Client: The target is tRNA pseudouridine synthase A from Bacillota: MRNIKLTIEYDGSRFNGWQKQSDQRTVEGELEKAIKRTTGEEVKLIASGRTDTGVHAYGQVANFLTGCTIPGEKFLYAVNDRLPDDVSVKASEEVARSFHSRFSAHRKTYRYVFLNEDVRSPIYRNYAYQVKHELDFKSMKKAIKHFVGRQDYSSFVANRSNKQKNIRTVYSTRIRKDGNFIEFEIEGNGFLHNMVRIIAGTLVEVGHGKRSPDSIPGLIECKDRHLSGHTAPAEGLYLLKVFY

The starting minibinder is: DEDLTEDELFYRFQNMMMDVEDEDPDLRAVNFDGIPEEEIEELYQQWRASGRTKESLRAILREYAAR

In silico complex, binder last:
Amino acid sequence: MRNIKLTIEYDGSRFNGWQKQSDQRTVEGELEKAIKRTTGEEVKLIASGRTDTGVHAYGQVANFLTGCTIPGEKFLYAVNDRLPDDVSVKASEEVARSFHSRFSAHRKTYRYVFLNEDVRSPIYRNYAYQVKHELDFKSMKKAIKHFVGRQDYSSFVANRSNKQKNIRTVYSTRIRKDGNFIEFEIEGNGFLHNMVRIIAGTLVEVGHGKRSPDSIPGLIECKDRHLSGHTAPAEGLYLLKVFY
Amino acid sequence: DEDLTEDELFYRFQNMMMDVEDEDPDLRAVNFDGIPEEEIEELYQQWRASGRTKESLRAILREYAAR
Repeated sequence: MRNIKLTIEYDGSRFNGWQKQSDQRTVEGELEKAIKRTTGEEVKLIASGRTDTGVHAYGQVANFLTGCTIPGEKFLYAVNDRLPDDVSVKASEEVARSFHSRFSAHRKTYRYVFLNEDVRSPIYRNYAYQVKHELDFKSMKKAIKHFVGRQDYSSFVANRSNKQKNIRTVYSTRIRKDGNFIEFEIEGNGFLHNMVRIIAGTLVEVGHGKRSPDSIPGLIECKDRHLSGHTAPAEGLYLLKVFY
Repeated sequence: DEDLTEDELFYRFQNMMMDVEDEDPDLRAVNFDGIPEEEIEELYQQWRASGRTKESLRAILREYAAR
């Protein structure tokens, strides 16, 4: 059995997330269908991380085991010919048999995109979180510095369990403004459920002056999800890159 | 069990971790991404010694999560 690694881009707006489900259109489902049409095999795809309904990716990674003899770097062409327009393989290669897309990964980068504009944008409705009323970009930029480090992120996880290990390492954050678009990027060793979206929602509250940027350290220390911001919507979230 | 190489057995272990997470909401919430490689290796050696079953892996992971 050969091990094939795929780097995958998808527009999440018309998918019910990554993970295959009965009677739902999913990214995993479309990929496995295309691979079956390419190789004649029922394969099990292993993703670096499962993305929720509406979440996008520039650089999702998945691997599968195959007996197929197509050269590793040629898989993308055959698979792409059989994929719908909203998902494509950007790179393919044969990797070591021990490679595992999830557990071999040691860091990931996400982007969260805001559109700061009062009038509803039909064009961007599935690709950015539109936020009315001016966001104080300088305050948001101050706030993001506090998320860097090895910390207990219990304030930033959905449906917190009492016994979870919530210590993670965030290596960097950055934020930039381009016209009415604000792009937040965060890189870490692993992210808790909805963590990036909760951080993004908290940053909106900072940007609107409902929270001081200096309140973030206390928010992290309190370890209470109820005190952090709202969960920002899925359409603003992009998985950018996975590192091996 | 089969005559698996060490790499094949470790890959099976990693997939079994995912299966246990999917079946156990408390372990799914732990999210084993970002765990140090030496700790993953330690869990694997415990599982190997325990008879390499899904049930023994679940017990090993629950003990780890409780630390």

How does it sit?

Consultant: All structures and binding effects here are computed, not measured. The binder's first helix lies along the target's Arg97 to Phe103 stretch, with Tyr11, Gln14, Met17 and Met18 against the surface. Binder Glu21, Asp22 and Asp33 pair with basic target side chains, while Val30 and Asn31 hydrogen-bond through their backbones to target Arg168. This design is our initial reference.

Client: How does D26N stack up against the reference?

Consultant: Roughly level in predicted binding, so the reference stays. Asp26, in helix 2, only grazes target Ser161, and asparagine only grazes Arg160. A charge this peripheral seems to matter little.

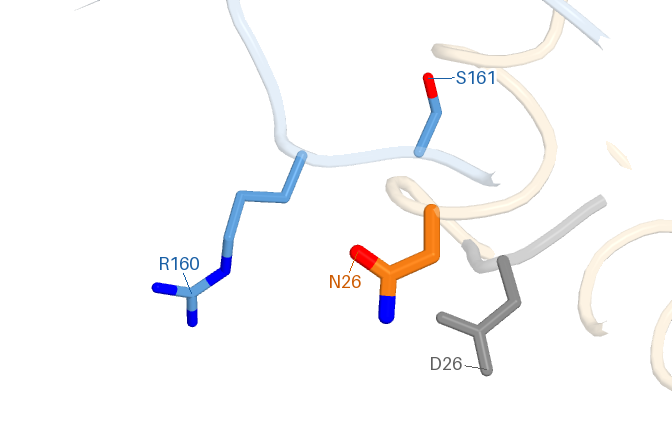
D26N near target Arg160 and Ser161, with the old side chain gray, the new one orange and target residues blue. Dashes in these pictures mark polar contacts in a single prediction; a bond that most other predictions lack is treated as absent in the text.

Client: Does A29S make the binder stick better?

Consultant: No, predicted binding stays about where it is. Ala29 in helix 2 brushes target Ser161 and Gln164, while serine's hydroxyl allows a hydrogen bond to Asn159. That bond may merely replace one to water. We keep alanine.

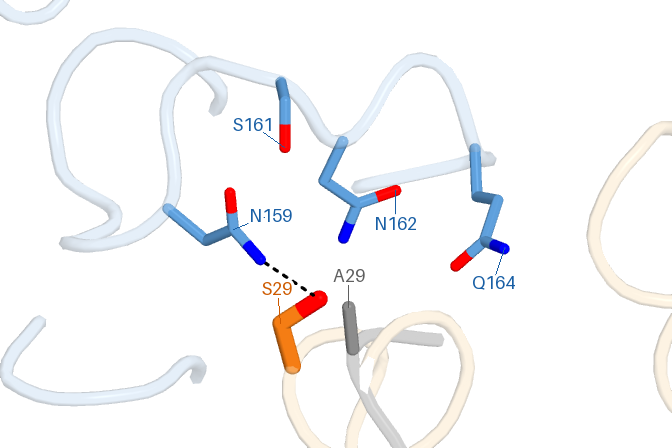
A29S with target Asn159, Ser161 and Gln164.

Client: What is your verdict on D33G?

Consultant: Unfavourable; predicted binding falls, so Asp33 stays. This loop residue forms salt bridges with target Arg102 and Lys108, and glycine loses both. Binder Asn31 and Gly34 gain hydrogen bonds, apparently too little to compensate.

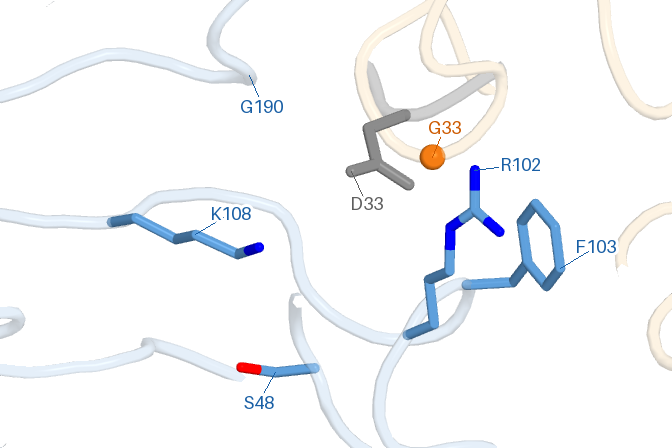
D33G with target Arg102, Phe103 and Lys108.

Client: How does Y11M compare?

Consultant: Far behind the reference in the predictions. Tyr11 in helix 1 hydrogen-bonds to target Asn63 and rests against Leu65, Arg97 and His100. With methionine, the binder cannot be placed reliably. Losing both the flat ring and its hydroxyl probably removes an anchor, so tyrosine stays.

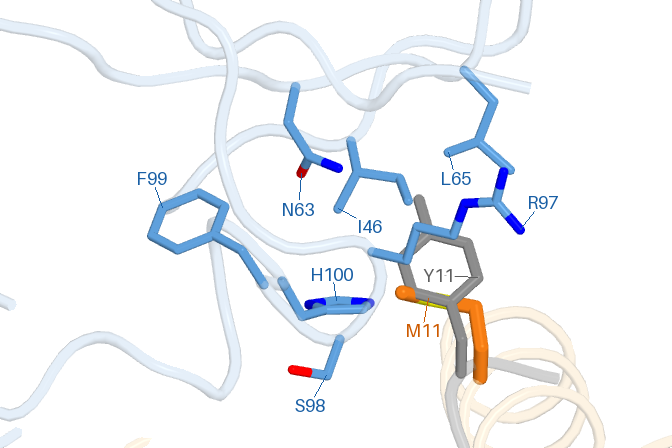
Y11M with target Asn63, Leu65, Arg97 and His100.

Client: Do F32L and E37Q together help?

Consultant: Yes, predicted binding improves, and this becomes the reference. Loop residue 32 lightly touches target Arg102 and Phe103 either way. In helix 3, Glu37 has no lasting contact, whereas Gln37 skims Phe103 and Ser104. Elsewhere, binder Tyr11 gains contact with target Phe99, Met18 meets His100, and Asn31 hydrogen-bonds to Arg102. The binder may settle more snugly, but neither change can be credited alone.

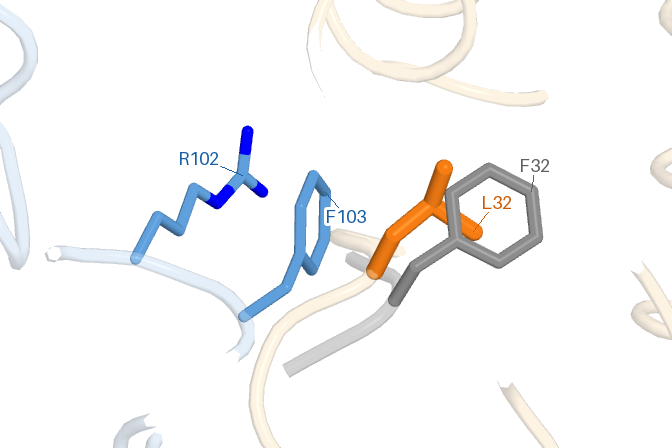
F32L with target Arg102 and Phe103.

Client: Your verdict on E8Q with L32V?

Consultant: Neutral; predicted binding is flat, and neither is kept. Gln8 in helix 1 leans on target Arg97 as glutamate does, and Val32 sits closer against Phe103. The binder shifts, adding a hydrogen bond from Asn31 to target Arg168 but losing contacts with Phe99, His100 and Asn159. These may cancel out.

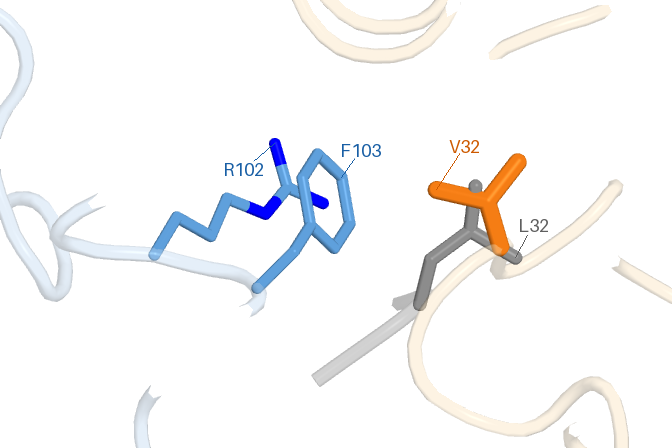
L32V with target Arg102 and Phe103.

Client: Where does D7Q stand against the reference?

Consultant: About level in the predictions, so Asp7 remains. Near the start of helix 1, aspartate touches target Ser98, while glutamine touches Arg97 and binder Glu8 loses that contact. Hydrogen bonds appear elsewhere as contacts with target Phe99 and His100 drop away. The charge at position 7 looks dispensable.

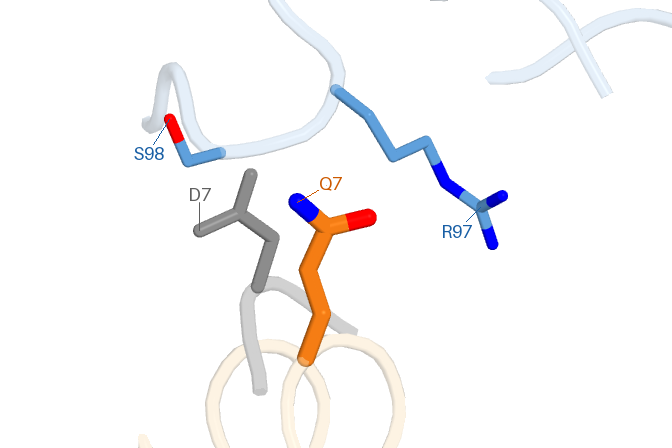
D7Q with target Arg97 and Ser98.

Client: Does M18E strengthen binding?

Consultant: Yes, it is predicted to, and it joins the reference. Met18 in helix 1 lies against target Ile46, His100, Arg102 and Phe103. Glutamate gives up Ile46, keeps the other three and adds a salt bridge to Arg102. It likely suits this basic patch because its stem still fills space while its tip offers the opposite charge.

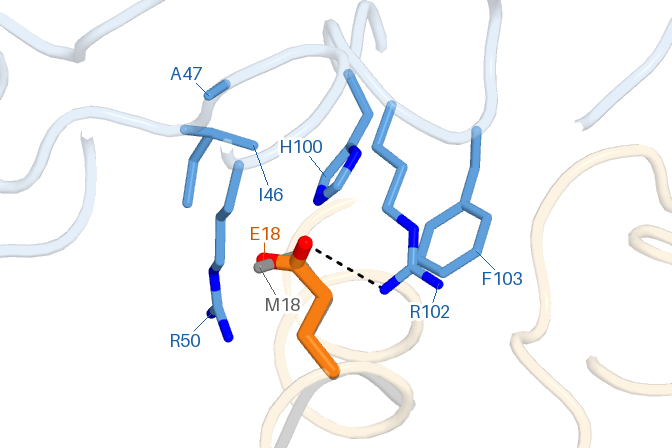
M18E with target Ile46, His100, Arg102 and Phe103.

Client: What verdict do Y11W and L32F get together?

Consultant: Strongly unfavourable; predicted binding drops sharply, and both are discarded. In the reference, Tyr11 fits among target Asn63, Leu65, Phe99 and His100, and Leu32 lies against Phe103. This design has no dependable binding arrangement. Since the starting design accommodates Phe32, I suspect the bulkier tryptophan, though the pair leaves that unproven.

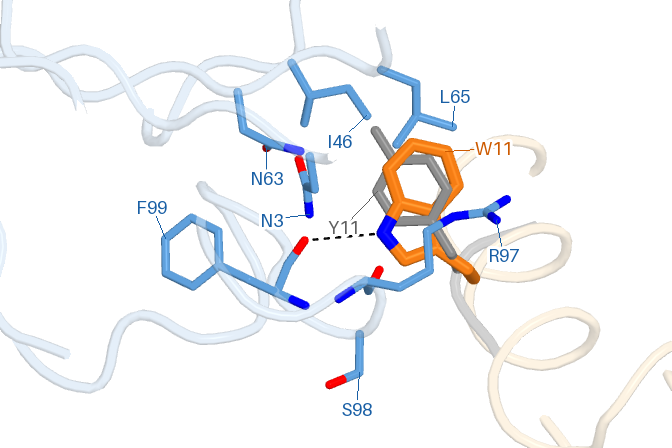
Y11W with target Asn63, Leu65 and Phe99.

Client: How do N31Q and Y64W stack up?

Consultant: Roughly level in computed binding, so the reference holds. Loop residue Asn31 hydrogen-bonds to target Arg102 and the Phe191 backbone. The longer glutamine instead reaches Leu192 and His193, bonding to the latter's backbone, and the link to Arg168 survives. In helix 4, Trp64 meets target Lys165, where tyrosine has no steady partner. The exchange brings no apparent net gain.

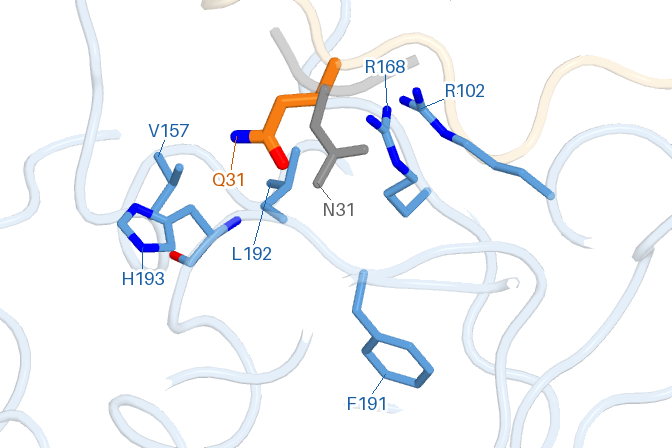
N31Q with target Arg102, Arg168, Phe191, Leu192 and His193.

Client: Does E8D make it hold more tightly?

Consultant: No, predicted binding is worse, so Glu8 stays. Glutamate rests against target Arg97; aspartate keeps that contact and adds a salt bridge. The contacts don't explain the loss. One possibility is that aspartate supports helix 1 less well than glutamate or glutamine.

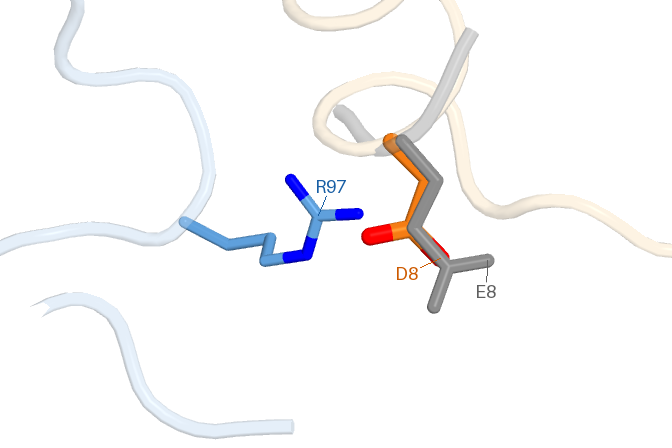
E8D with target Arg97.

Client: And the verdict on Y11R?

Consultant: Very unfavourable; predicted binding falls steeply, and we keep tyrosine. Its contacts with target Asn63, Leu65, Phe99 and His100 give way to an uncertain placement of the binder. Arginine can hydrogen-bond, but a flexible, charged chain is probably a poor substitute for a ring beside leucine and phenylalanine.

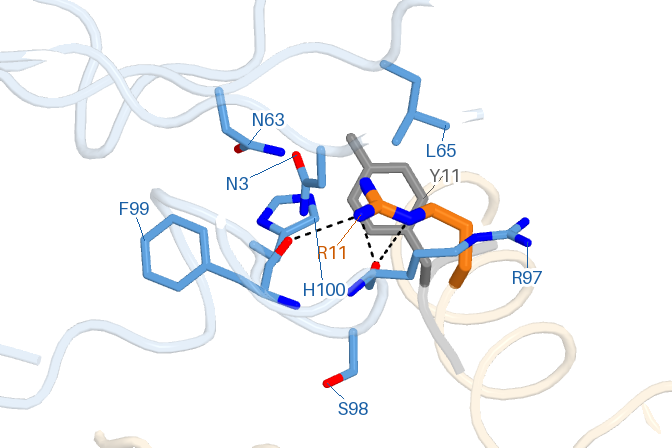
Y11R with target Asn63, Leu65, Phe99 and His100.

Client: How does Y11E fare against the reference?

Consultant: Far behind in the predictions, again without a trustworthy arrangement, and it is dropped. Glutamate cannot reproduce the ring's broad contact with target Leu65, Phe99 and His100. With both charges and neutral methionine faring badly, the site appears to need tyrosine's shape and perhaps its bond to Asn63.

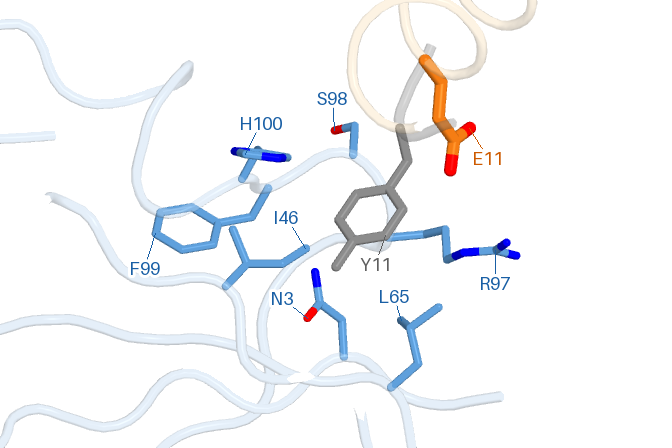
Y11E with target Leu65, Phe99 and His100.

Client: Does E8D with R28H improve binding?

Consultant: No, predicted binding worsens, and neither is adopted. Asp8 trades glutamate's close fit against target Arg97 for a salt bridge. Position 28 in helix 2 has no stable target contact with either side chain. E8D alone is also unfavourable, so it probably accounts for the decline.

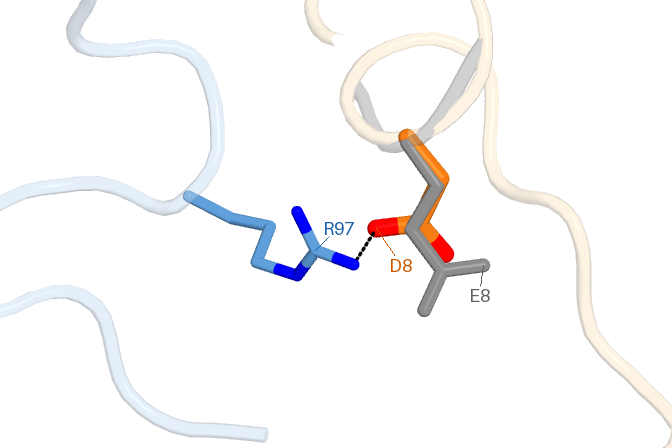
E8D with target Arg97.

Client: What about D7E with I40F?

Consultant: Strongly unfavourable for predicted binding, so the reference stands. There, Asp7 touches target Arg97 and Ser98, and Ile40 in helix 3 rests against Phe103. With both changes, no convincing complex emerges. Position 7 tolerates the similarly sized glutamine, so crowding by Phe40 is plausible, but the two effects aren't separated.

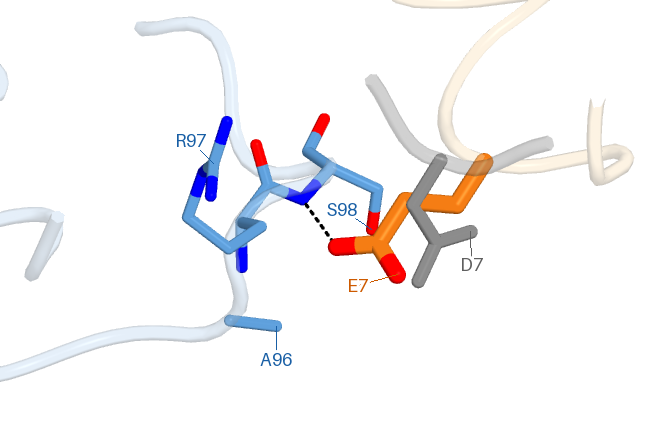
D7E with target Ala96, Arg97 and Ser98.

Client: Which design comes out best overall?

Consultant: The one carrying M18E, F32L and E37Q, which has a confidently modelled interface and better predicted binding than the start: DEDLTEDELFYRFQNMMEDVEDEDPDLRAVNLDGIPQEEIEELYQQWRASGRTKESLRAILREYAAR

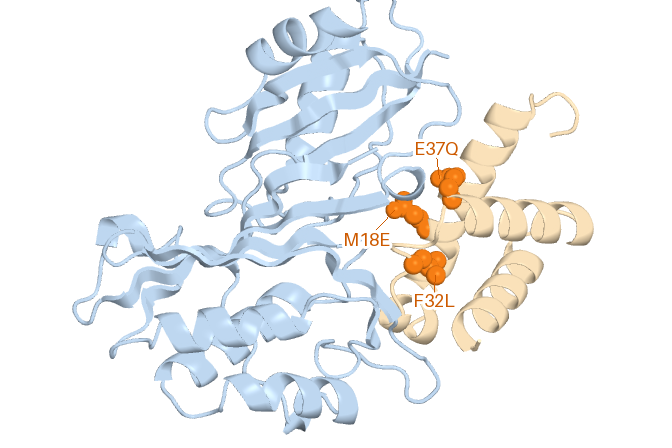
The final complex, with the target pale blue, the binder pale orange and side chains that differ from the start as orange spheres.

Client: What does this target want from a binder?

Consultant: The predictions favor tyrosine at binder position 11, with its ring against target Leu65, Phe99 and His100 and a hydrogen bond to Asn63. They also favor acids facing the basic patch: Glu18 and Glu21 at target Arg102, Asp22 at Arg50, and Asp33 at Arg102 and Lys108, with direct comparisons supporting positions 18 and 33. Binder Met17, Leu32 and Ile40 give target Phe103 nonpolar company, and the backbone at 30 and 31 engages Arg168. Leu32 and Gln37 are supported as a pair, while positions 26 and 29 gain nothing from the polar swaps tried.

The predictions argue against replacing Tyr11, stripping the Asp33 side chain, shortening Glu8 to aspartate, or combining Glu7 with Phe40. An extra hydrogen bond or salt bridge is not enough by itself to improve predicted binding.